# Fitting a minibinder to an SbtR-like C-terminal domain

The surface this binder covers is a largely nonpolar stretch of helices, bordered by loops that offer leucines, hydroxyl groups and exposed backbone. It belongs to a transcriptional regulator SbtR-like C-terminal domain-containing protein from Actinomycetota.

Target sequence: MENLSATVEDLLATQPPARALRTWFLRLADLIRIKHGLGDALNTATARDVIDATYAPVLGAIRRLLDAGEQAGELRPGLDESDVLLLMGCLWRVPAGTAGKAQADRLIDTVIHALRPA

Starting binder, 94 residues: PSREEAEEYLRKIAEDPDELAEERARYFSEEFGVDEEYARREAREILRLAKEDPKKALEIAKRMAQEADGDIGILFFYFHLALILAAYVDRLAQ

Here is the predicted structure of the unmutated complex.
Amino acid sequence: MENLSATVEDLLATQPPARALRTWFLRLADLIRIKHGLGDALNTATARDVIDATYAPVLGAIRRLLDAGEQAGELRPGLDESDVLLLMGCLWRVPAGTAGKAQADRLIDTVIHALRPA
Amino acid sequence: PSREEAEEYLRKIAEDPDELAEERARYFSEEFGVDEEYARREAREILRLAKEDPKKALEIAKRMAQEADGDIGILFFYFHLALILAAYVDRLAQ
């Protein structure tokens, strides 16, 4: 995997906002493998508490990407970051392996397309 | 396969936290672009603390993930450490 040293600002500096949002979600999908390994081993309140603690920074990152997309005319105005995260919730249900990775790519592309202005 | 990987992480905290720190720092540098020296230093500090005070190490990792504002690699790095530590804390409670 190539250079992923990317704040939201770094992504926006190197890609148009809609592509930056796509890159962000591709990286989120990659993180799913790590969660599956640990989540399967320990389905506990402590692990769920850690997961819950990450929602605010995740929503903050999405908010900034959506704002940039609206400013650039690439994403529709008025998008809610928690709605977008909920739409991307489908990534957690994608199967493991090569077929699942391809499905995740298609799902991300479909969602990003739907977020563009009419 | 994911269960076996998780068990390996928990064993390394108890036996060789510096090796785990090095391996995870290299992983996040290569896969997520986190500065490897930064990641190595942070992981080493947190995982060494886990041997003495696992709940405190967990809280530090969680706080650092929450404070990673805007940096995807740093967020994922600390989130991953926090998940490993949560598993470790729960294992010790059993």
């Amino acid at each position: 995997m190539e250079n992923l040293s990317a704040t939201v600002e770094d992504l926006l500096a190197t890609q148009p906002p809609a592509r930056a949002l796509r890159t962000w979600f591709l990286r989120l999908a990659d993180l799913i493998r790590i969660k599956h390994g640990l989540g399967d081993a320990l389905n506990t309140a402590t692990a769920r508490d850690v997961i819950d603690a990450t929602y605010a920074p995740v929503l903050g990152a999405i908010r900034r990407l959506l704002d940039a997309g609206e400013q650039a005319g690439e994403l529709r105005p008025g998008l809610d970051e928690s709605d977008v995260l909920l739409l991307m919730g489908c990534l957690w249900r994608v199967p493991a392996g090569t077929a699942g990775k391809a499905q995740a790519d298609r799902l991300i592309d479909t969602v990003i397309h739907a977020l563009r202005p009419a | 396969p994911s269960r076996e990987e998780a068990e390996e992480y928990l064993r390394k905290i108890a036996e060789d936290p510096d090796e785990l720190a090095e391996e995870r720092a290299r992983y996040f540098s290569e896969e997520f672009g986190v500065d490897e020296e930064y990641a190595r230093r942070e992981a080493r500090e947190i995982l060494r603390l886990a041997k003495e005070d696992p709940k405190k190490a967990l809280e530090i990792a969680k706080r650092m993930a929450q404070e990673a504002d805007g940096d995807i690699g740093i967020l994922f790095f600390y989130f991953h450490l926090a998940l490993i530590l949560a598993a470790y804390v729960d294992r010790l409670a059993q």

Nothing here has been made or tested; all structures and outcomes are computed. The binder's fifth helix supplies most of the starting interface, helped by helices 2 and 4 and the loop before helix 5. Every replacement is in the binder, and each mutant is compared with the baseline, the best design so far.

## 1. R3T/Y27E/H80Q/A82F

Is predicted binding better after R3T/Y27E/H80Q/A82F, or not?

Result: Not. It is predicted to be far worse. In the baseline, Y27 rests on target I34, H80 on target L38 and A82 on target V50, while R3 has no lasting contact. The mutant cannot be placed reliably on the target. A charge beside isoleucine or crowding at position 82 could be responsible.

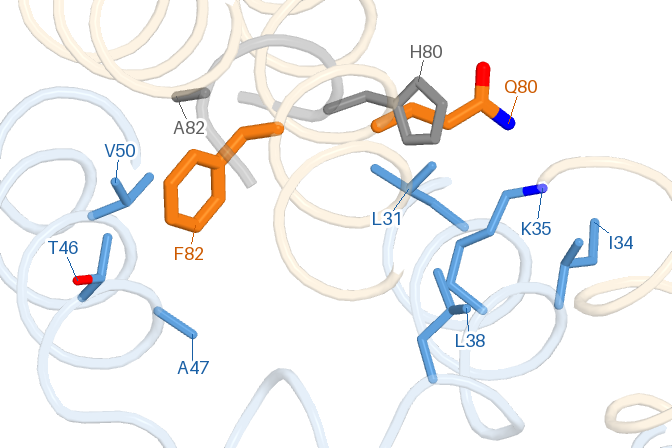
A82F and H80Q near target L38 and V50, with old side chains gray, new ones orange and target residues blue. Only one of the repeated predictions is pictured each time, with dashes for its possible hydrogen bonds; the description keeps to bonds found in a majority of the models.

## 2. G73S/L75E/I84F

What is the expected effect of G73S/L75E/I84F on binding?

Result: It is expected to diminish binding greatly. Baseline L75 lies against target P57 and I84 against target L38; G73 has no regular partner. The mutant's position is uncertain, but burying a carboxylate against proline is a plausible cost.

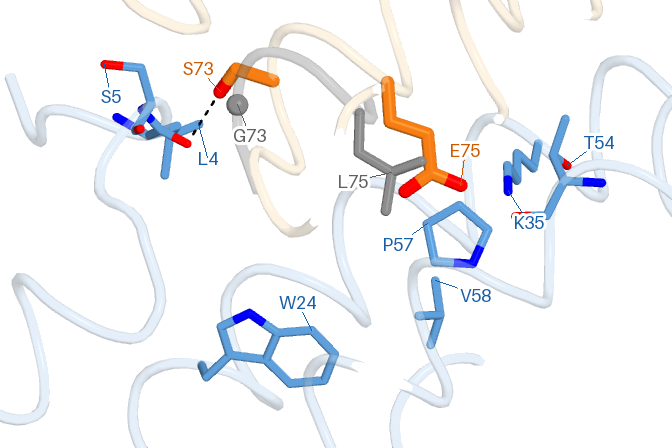
L75E and G73S, with target W24, T54, P57 and V58.

## 3. G70P/L83F/I84L/A87E

Is G70P/L83F/I84L/A87E worth synthesizing for tighter binding?

Result: No, it is predicted to bind far worse. Baseline L83 and I84 cover target L38, A87 meets target L42, and G70 skims the target loop around T7. No dependable complex emerges. Proline may distort the binder's loop, and glutamate may suit a leucine neighbor poorly.

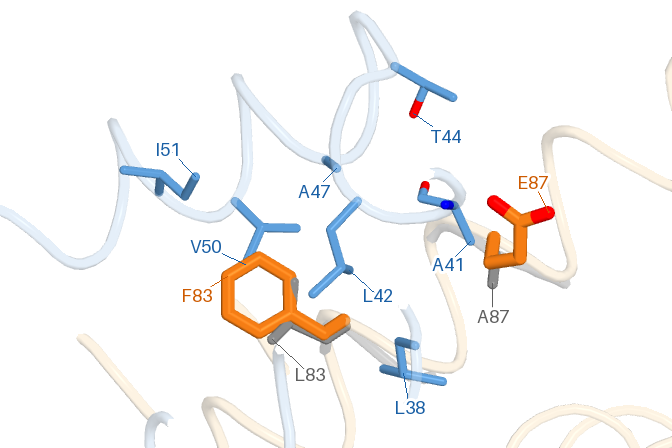
L83F and A87E, with target L38, L42 and V50.

## 4. F32H/Q66F/F79A/A86Q

Does modelled binding improve after F32H/Q66F/F79A/A86Q, or not?

Result: It is modelled as much worse. In the baseline, F32 contacts target S5 and I34, Q66 hydrogen-bonds to the backbone of target A53, F79 spans target V50, I51 and T54, and A86 meets target T46. The new contacts are unresolved, though removing the F79 ring plausibly leaves a cavity.

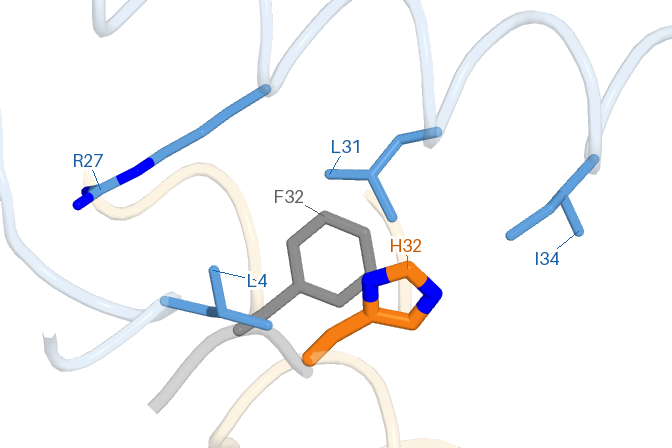
F32H, with target L4, R27, L31 and I34.

## 5. E31Q/F76R/F79L/A82V

How is E31Q/F76R/F79L/A82V expected to affect binding?

Result: It is expected to weaken binding sharply. Baseline F76 sits on target L28 and L31, F79 and A82 share target V50, and E31 grazes target L4. The mutant has no trustworthy placement. Arginine among leucines is a likely problem, although its effect is not isolated.

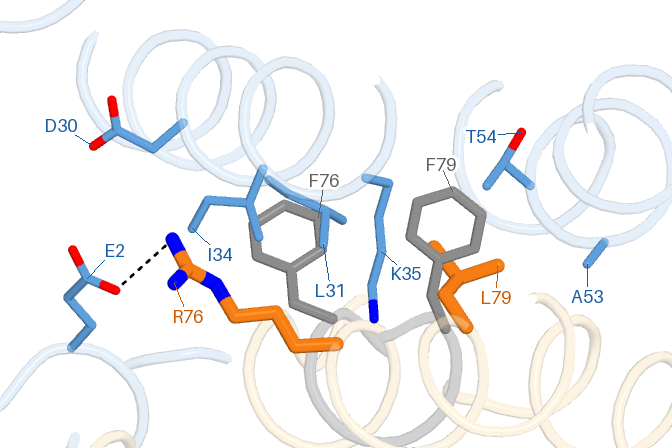
F76R and F79L, with target L31, I34, A53 and T54.

## 6. E31P/F76N/L83A

If tighter binding is the goal, is E31P/F76N/L83A worth making?

Result: No, predicted binding is worse. It removes the F76 ring from target L28 and L31 and shortens L83, which covers target L38 and V50. How the mutant sits is unclear; lost nonpolar surface and a proline within helix 2 may both contribute.

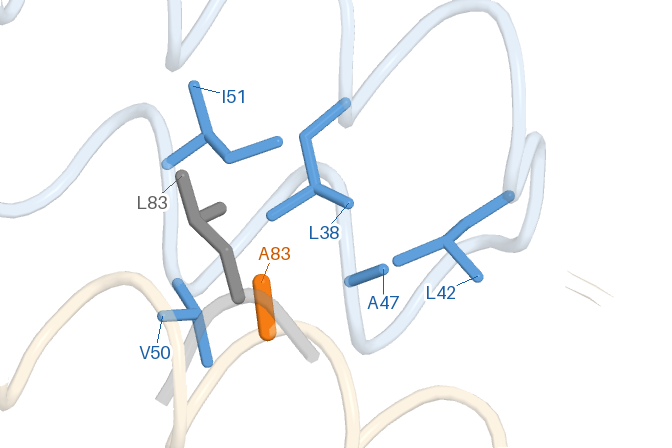
L83A, with target L38, L42, A47 and V50.

## 7. L83W

Is predicted binding better after L83W, or not?

Result: Not better; the prediction is about unchanged, and L83 stays. Leucine contacts target L38 and V50, whereas tryptophan reaches target L38, A41, A47 and I51. Binder F79 shifts from target I51 toward A53 and P57, and binder D69 gains a backbone hydrogen bond with target V8. The site seems to accommodate a larger hydrophobe without rewarding it.

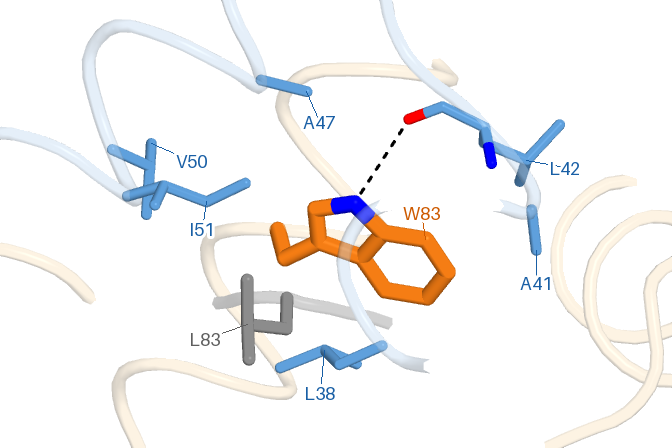
L83W, with target L38, A41, A47, V50 and I51.

## 8. A65F/Q66M/D90L

What effect on binding is expected from A65F/Q66M/D90L?

Result: A large loss is expected. Baseline D90 hydrogen-bonds to target T44 and T46, Q66 bonds to the backbone of target A53, and A65 brushes target P57. The mutant's arrangement is uncertain, but a leucine side chain cannot bond to threonine hydroxyls, which may explain part of the loss.

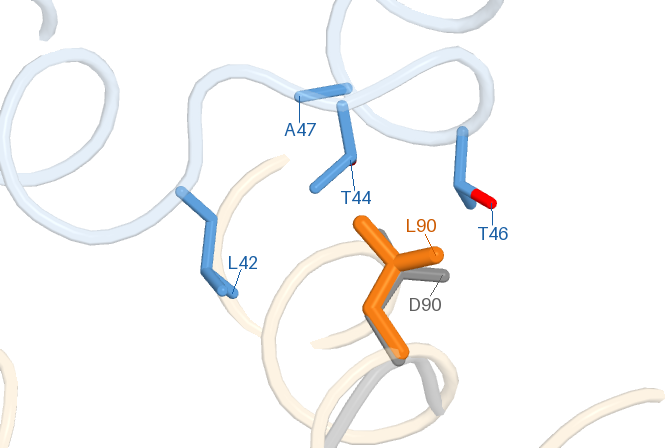
D90L laid onto the baseline's pose, with target L42, T44, T46 and A47.

## 9. E31D/D69E/I72L/D90E

Is E31D/D69E/I72L/D90E worth synthesizing for tighter binding?

Result: Yes, likely worth it. Predicted binding improves, and this mutant becomes the baseline. D31 makes a backbone hydrogen bond to target R27. E69 trades a salt bridge with target R64 for contact with target T7 and a backbone hydrogen bond with V8. L72 adds target L28 to W24 and R27. E90 touches target T44 and T46 but bonds only to T46.

Elsewhere, binder F32 gains target K35, and binder Q66 loses its bond to target A53. Each replacement preserves charge, so better shape matching is a reasonable inference, though none earns individual credit.

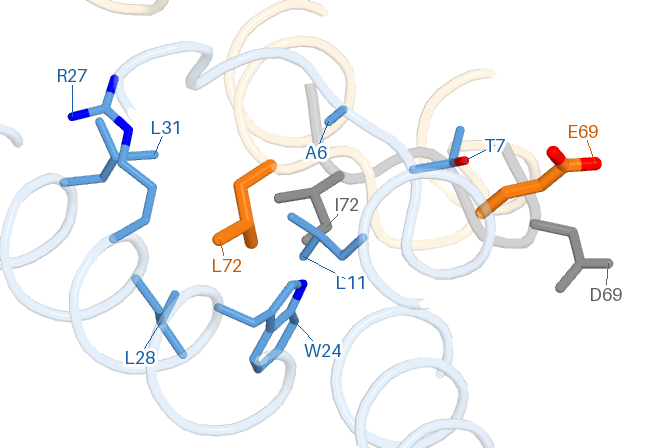
I72L and D69E, with target T7, W24, R27 and L28.

## 10. P1M/D31N/E69D/L72I

Is modelled binding stronger after P1M/D31N/E69D/L72I, or not?

Result: It is modelled as far weaker. N31 loses the bond to target R27 and D69 the bond to target V8, while binder D71 stops packing against target S5 and A6. M1 gains a backbone hydrogen bond with target G37 and I72 adds target L31, but the loosened contact between loops may outweigh these gains.

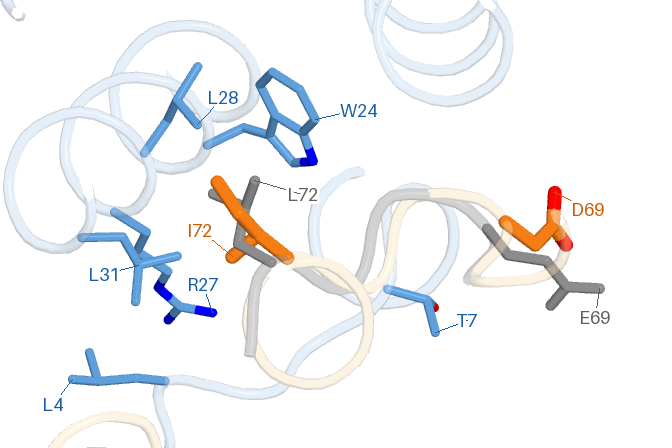
L72I and E69D, with target T7, W24, L28 and L31.

## 11. D71S

What is the expected effect of D71S on binding?

Result: Essentially none is expected, and D71 stays. Aspartate hydrogen-bonds to target S5 and the backbone of target A6. Serine bonds to the S5 backbone instead, while binder L72 and G73 gain backbone hydrogen bonds with target L4. One polar network apparently substitutes for another.

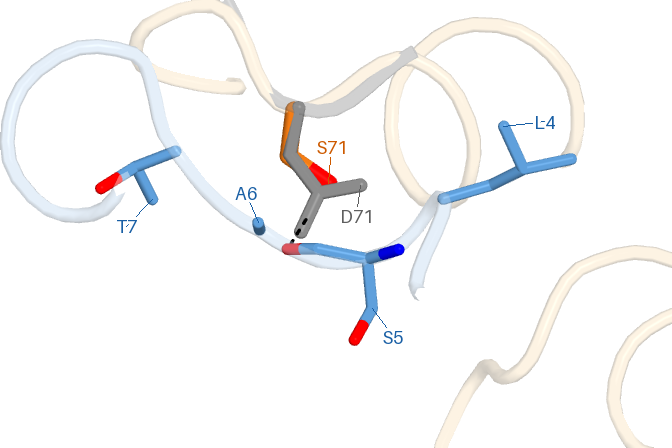
D71S, with target L4, S5, A6 and T7.

## 12. P1M/V34I/A82M

Would P1M/V34I/A82M be worth making for tighter binding?

Result: Yes, it is predicted to bind better, and all three replacements carry forward. M1 gives up proline's packing on target G37 and L38, I34 still only grazes target S5, and M82 keeps target V50. Binder F32 gains a backbone hydrogen bond to target R27, binder F79 trades target V50 and I51 for P57, and binder K62 leaves V50. Methionine may cover V50 more fully than alanine, but the contacts do not clearly explain the gain.

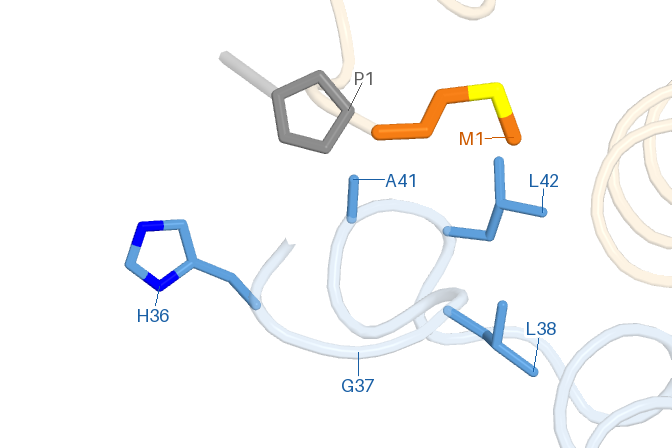
P1M, with target G37, L38 and A41.

## 13. G33D/L58Y/F79Q/A86T

Is predicted binding better after G33D/L58Y/F79Q/A86T, or not?

Result: Not. The prediction is far worse. F79 spans target L38, T54, P57 and V58, whereas Q79 keeps only T54. T86 stays on target T46, D33 forms a salt bridge with target R27, and Y58 hydrogen-bonds to target D49. These polar additions seem unable to repay the lost aromatic packing and the lost bond from binder F32 to R27.

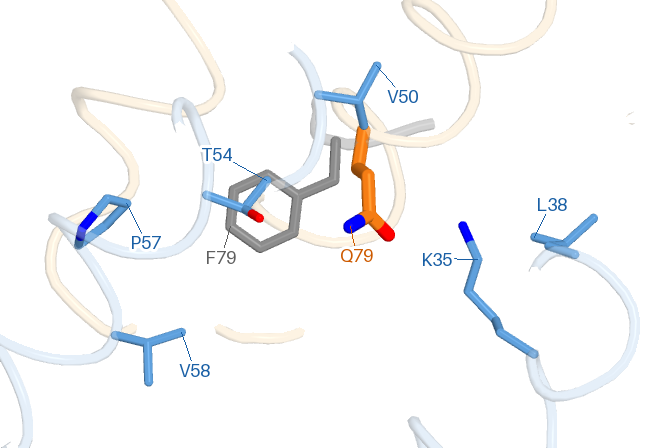
F79Q, with target L38, T54, P57 and V58.

## 14. E69F

How is E69F expected to affect binding?

Result: It is expected to diminish binding greatly. E69 lies against target T7 and pairs its backbone with target V8; F69 holds no lasting contact. Binder F32 also loses target R27 and K35. Because phenylalanine has the same backbone groups, the ring probably disturbs how the loop sits.

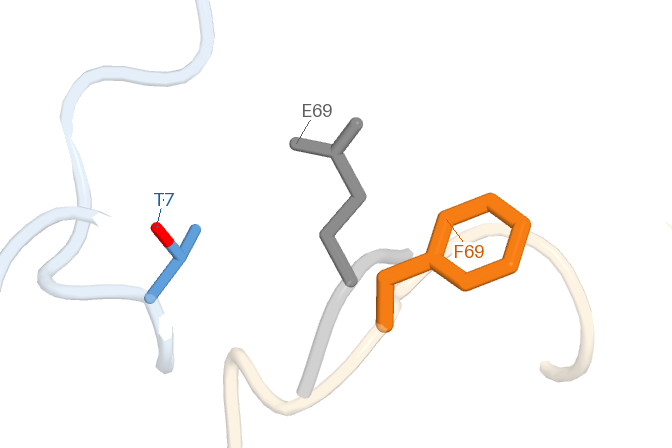
E69F, with target T7.

## 15. A87L

Is A87L worth synthesizing if the goal is tighter binding?

Result: Yes, predicted binding improves, and L87 joins the baseline. Alanine only just reaches target L42, whereas leucine packs against it, and binder L83 gains target A47. The longer nonpolar side chain probably fills a gap beside the target loop.

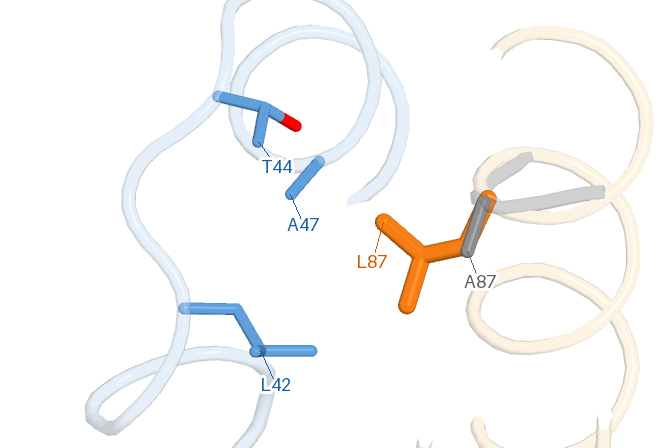
A87L, with target L42, T44 and A47.

## 16. M1Y/G33H/Q66F

Does modelled binding improve after M1Y/G33H/Q66F, or not?

Result: It is modelled as far worse. Positions 1 and 66 touch the target only lightly before and after, and H33 gains packing against target L4, so the contacts do not explain the drop. Both mutants that replace G33 fare poorly, hinting that this loop favors glycine, but neither isolates it.

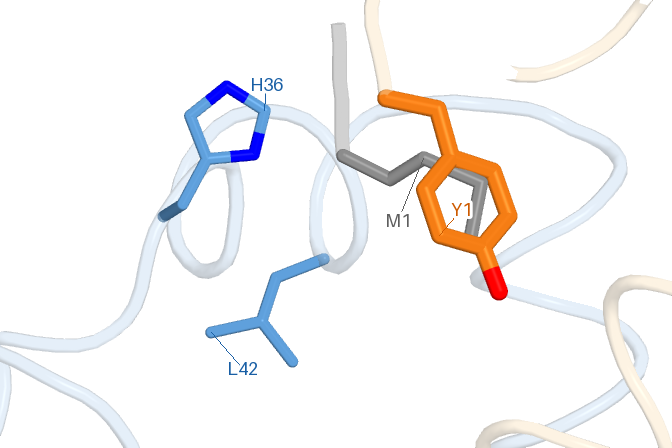
M1Y, with target H36 and L42.

## What this target wants from a binder

The best design is mutant 15, which carries P1M/E31D/V34I/D69E/I72L/A82M/A87L/D90E and is predicted to bind far better than the start.

Final sequence: MSREEAEEYLRKIAEDPDELAEERARYFSEDFGIDEEYARREAREILRLAKEDPKKALEIAKRMAQEAEGDLGILFFYFHLMLILALYVERLAQ

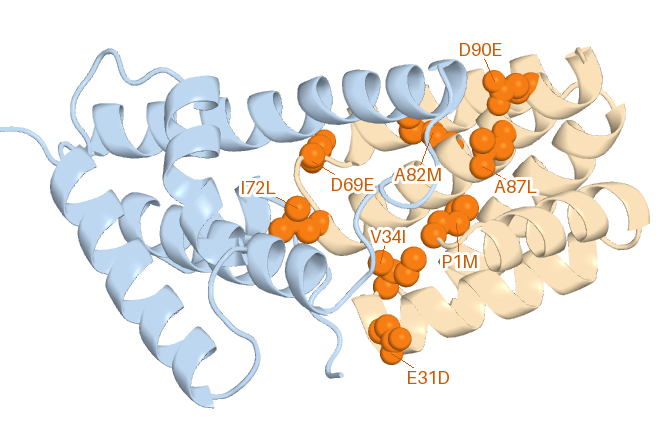
The whole final complex, with the target pale blue, the binder pale orange and side chains that differ from the start as orange spheres.

The predictions favor a continuous nonpolar face on binder helix 5. L72 and F76 cover the target patch of W24, L28 and L31; L75 and aromatic F79 share target P57; and M82, L83 and L87 meet target V50, A47 and L42, respectively. Leucine at 87 is the only gain isolated to one replacement, while tryptophan at 83 is merely tolerated.

They also favor polar anchors at both ends of that face: glutamate at 69 beside target T7 and V8, a small hydrogen-bonding side chain such as aspartate or serine at 71, and a carboxylate at 90 for target T44 and T46. From helix 2, D31 forms a salt bridge with target K35 in the final complex, and F32 rests on target L31 and K35.

The clearest replacement to avoid is phenylalanine at 69. Less directly, the combined mutants argue against charged or polar side chains on the nonpolar face, shrinking F76 or F79, and trading central packing for salt bridges at the edge.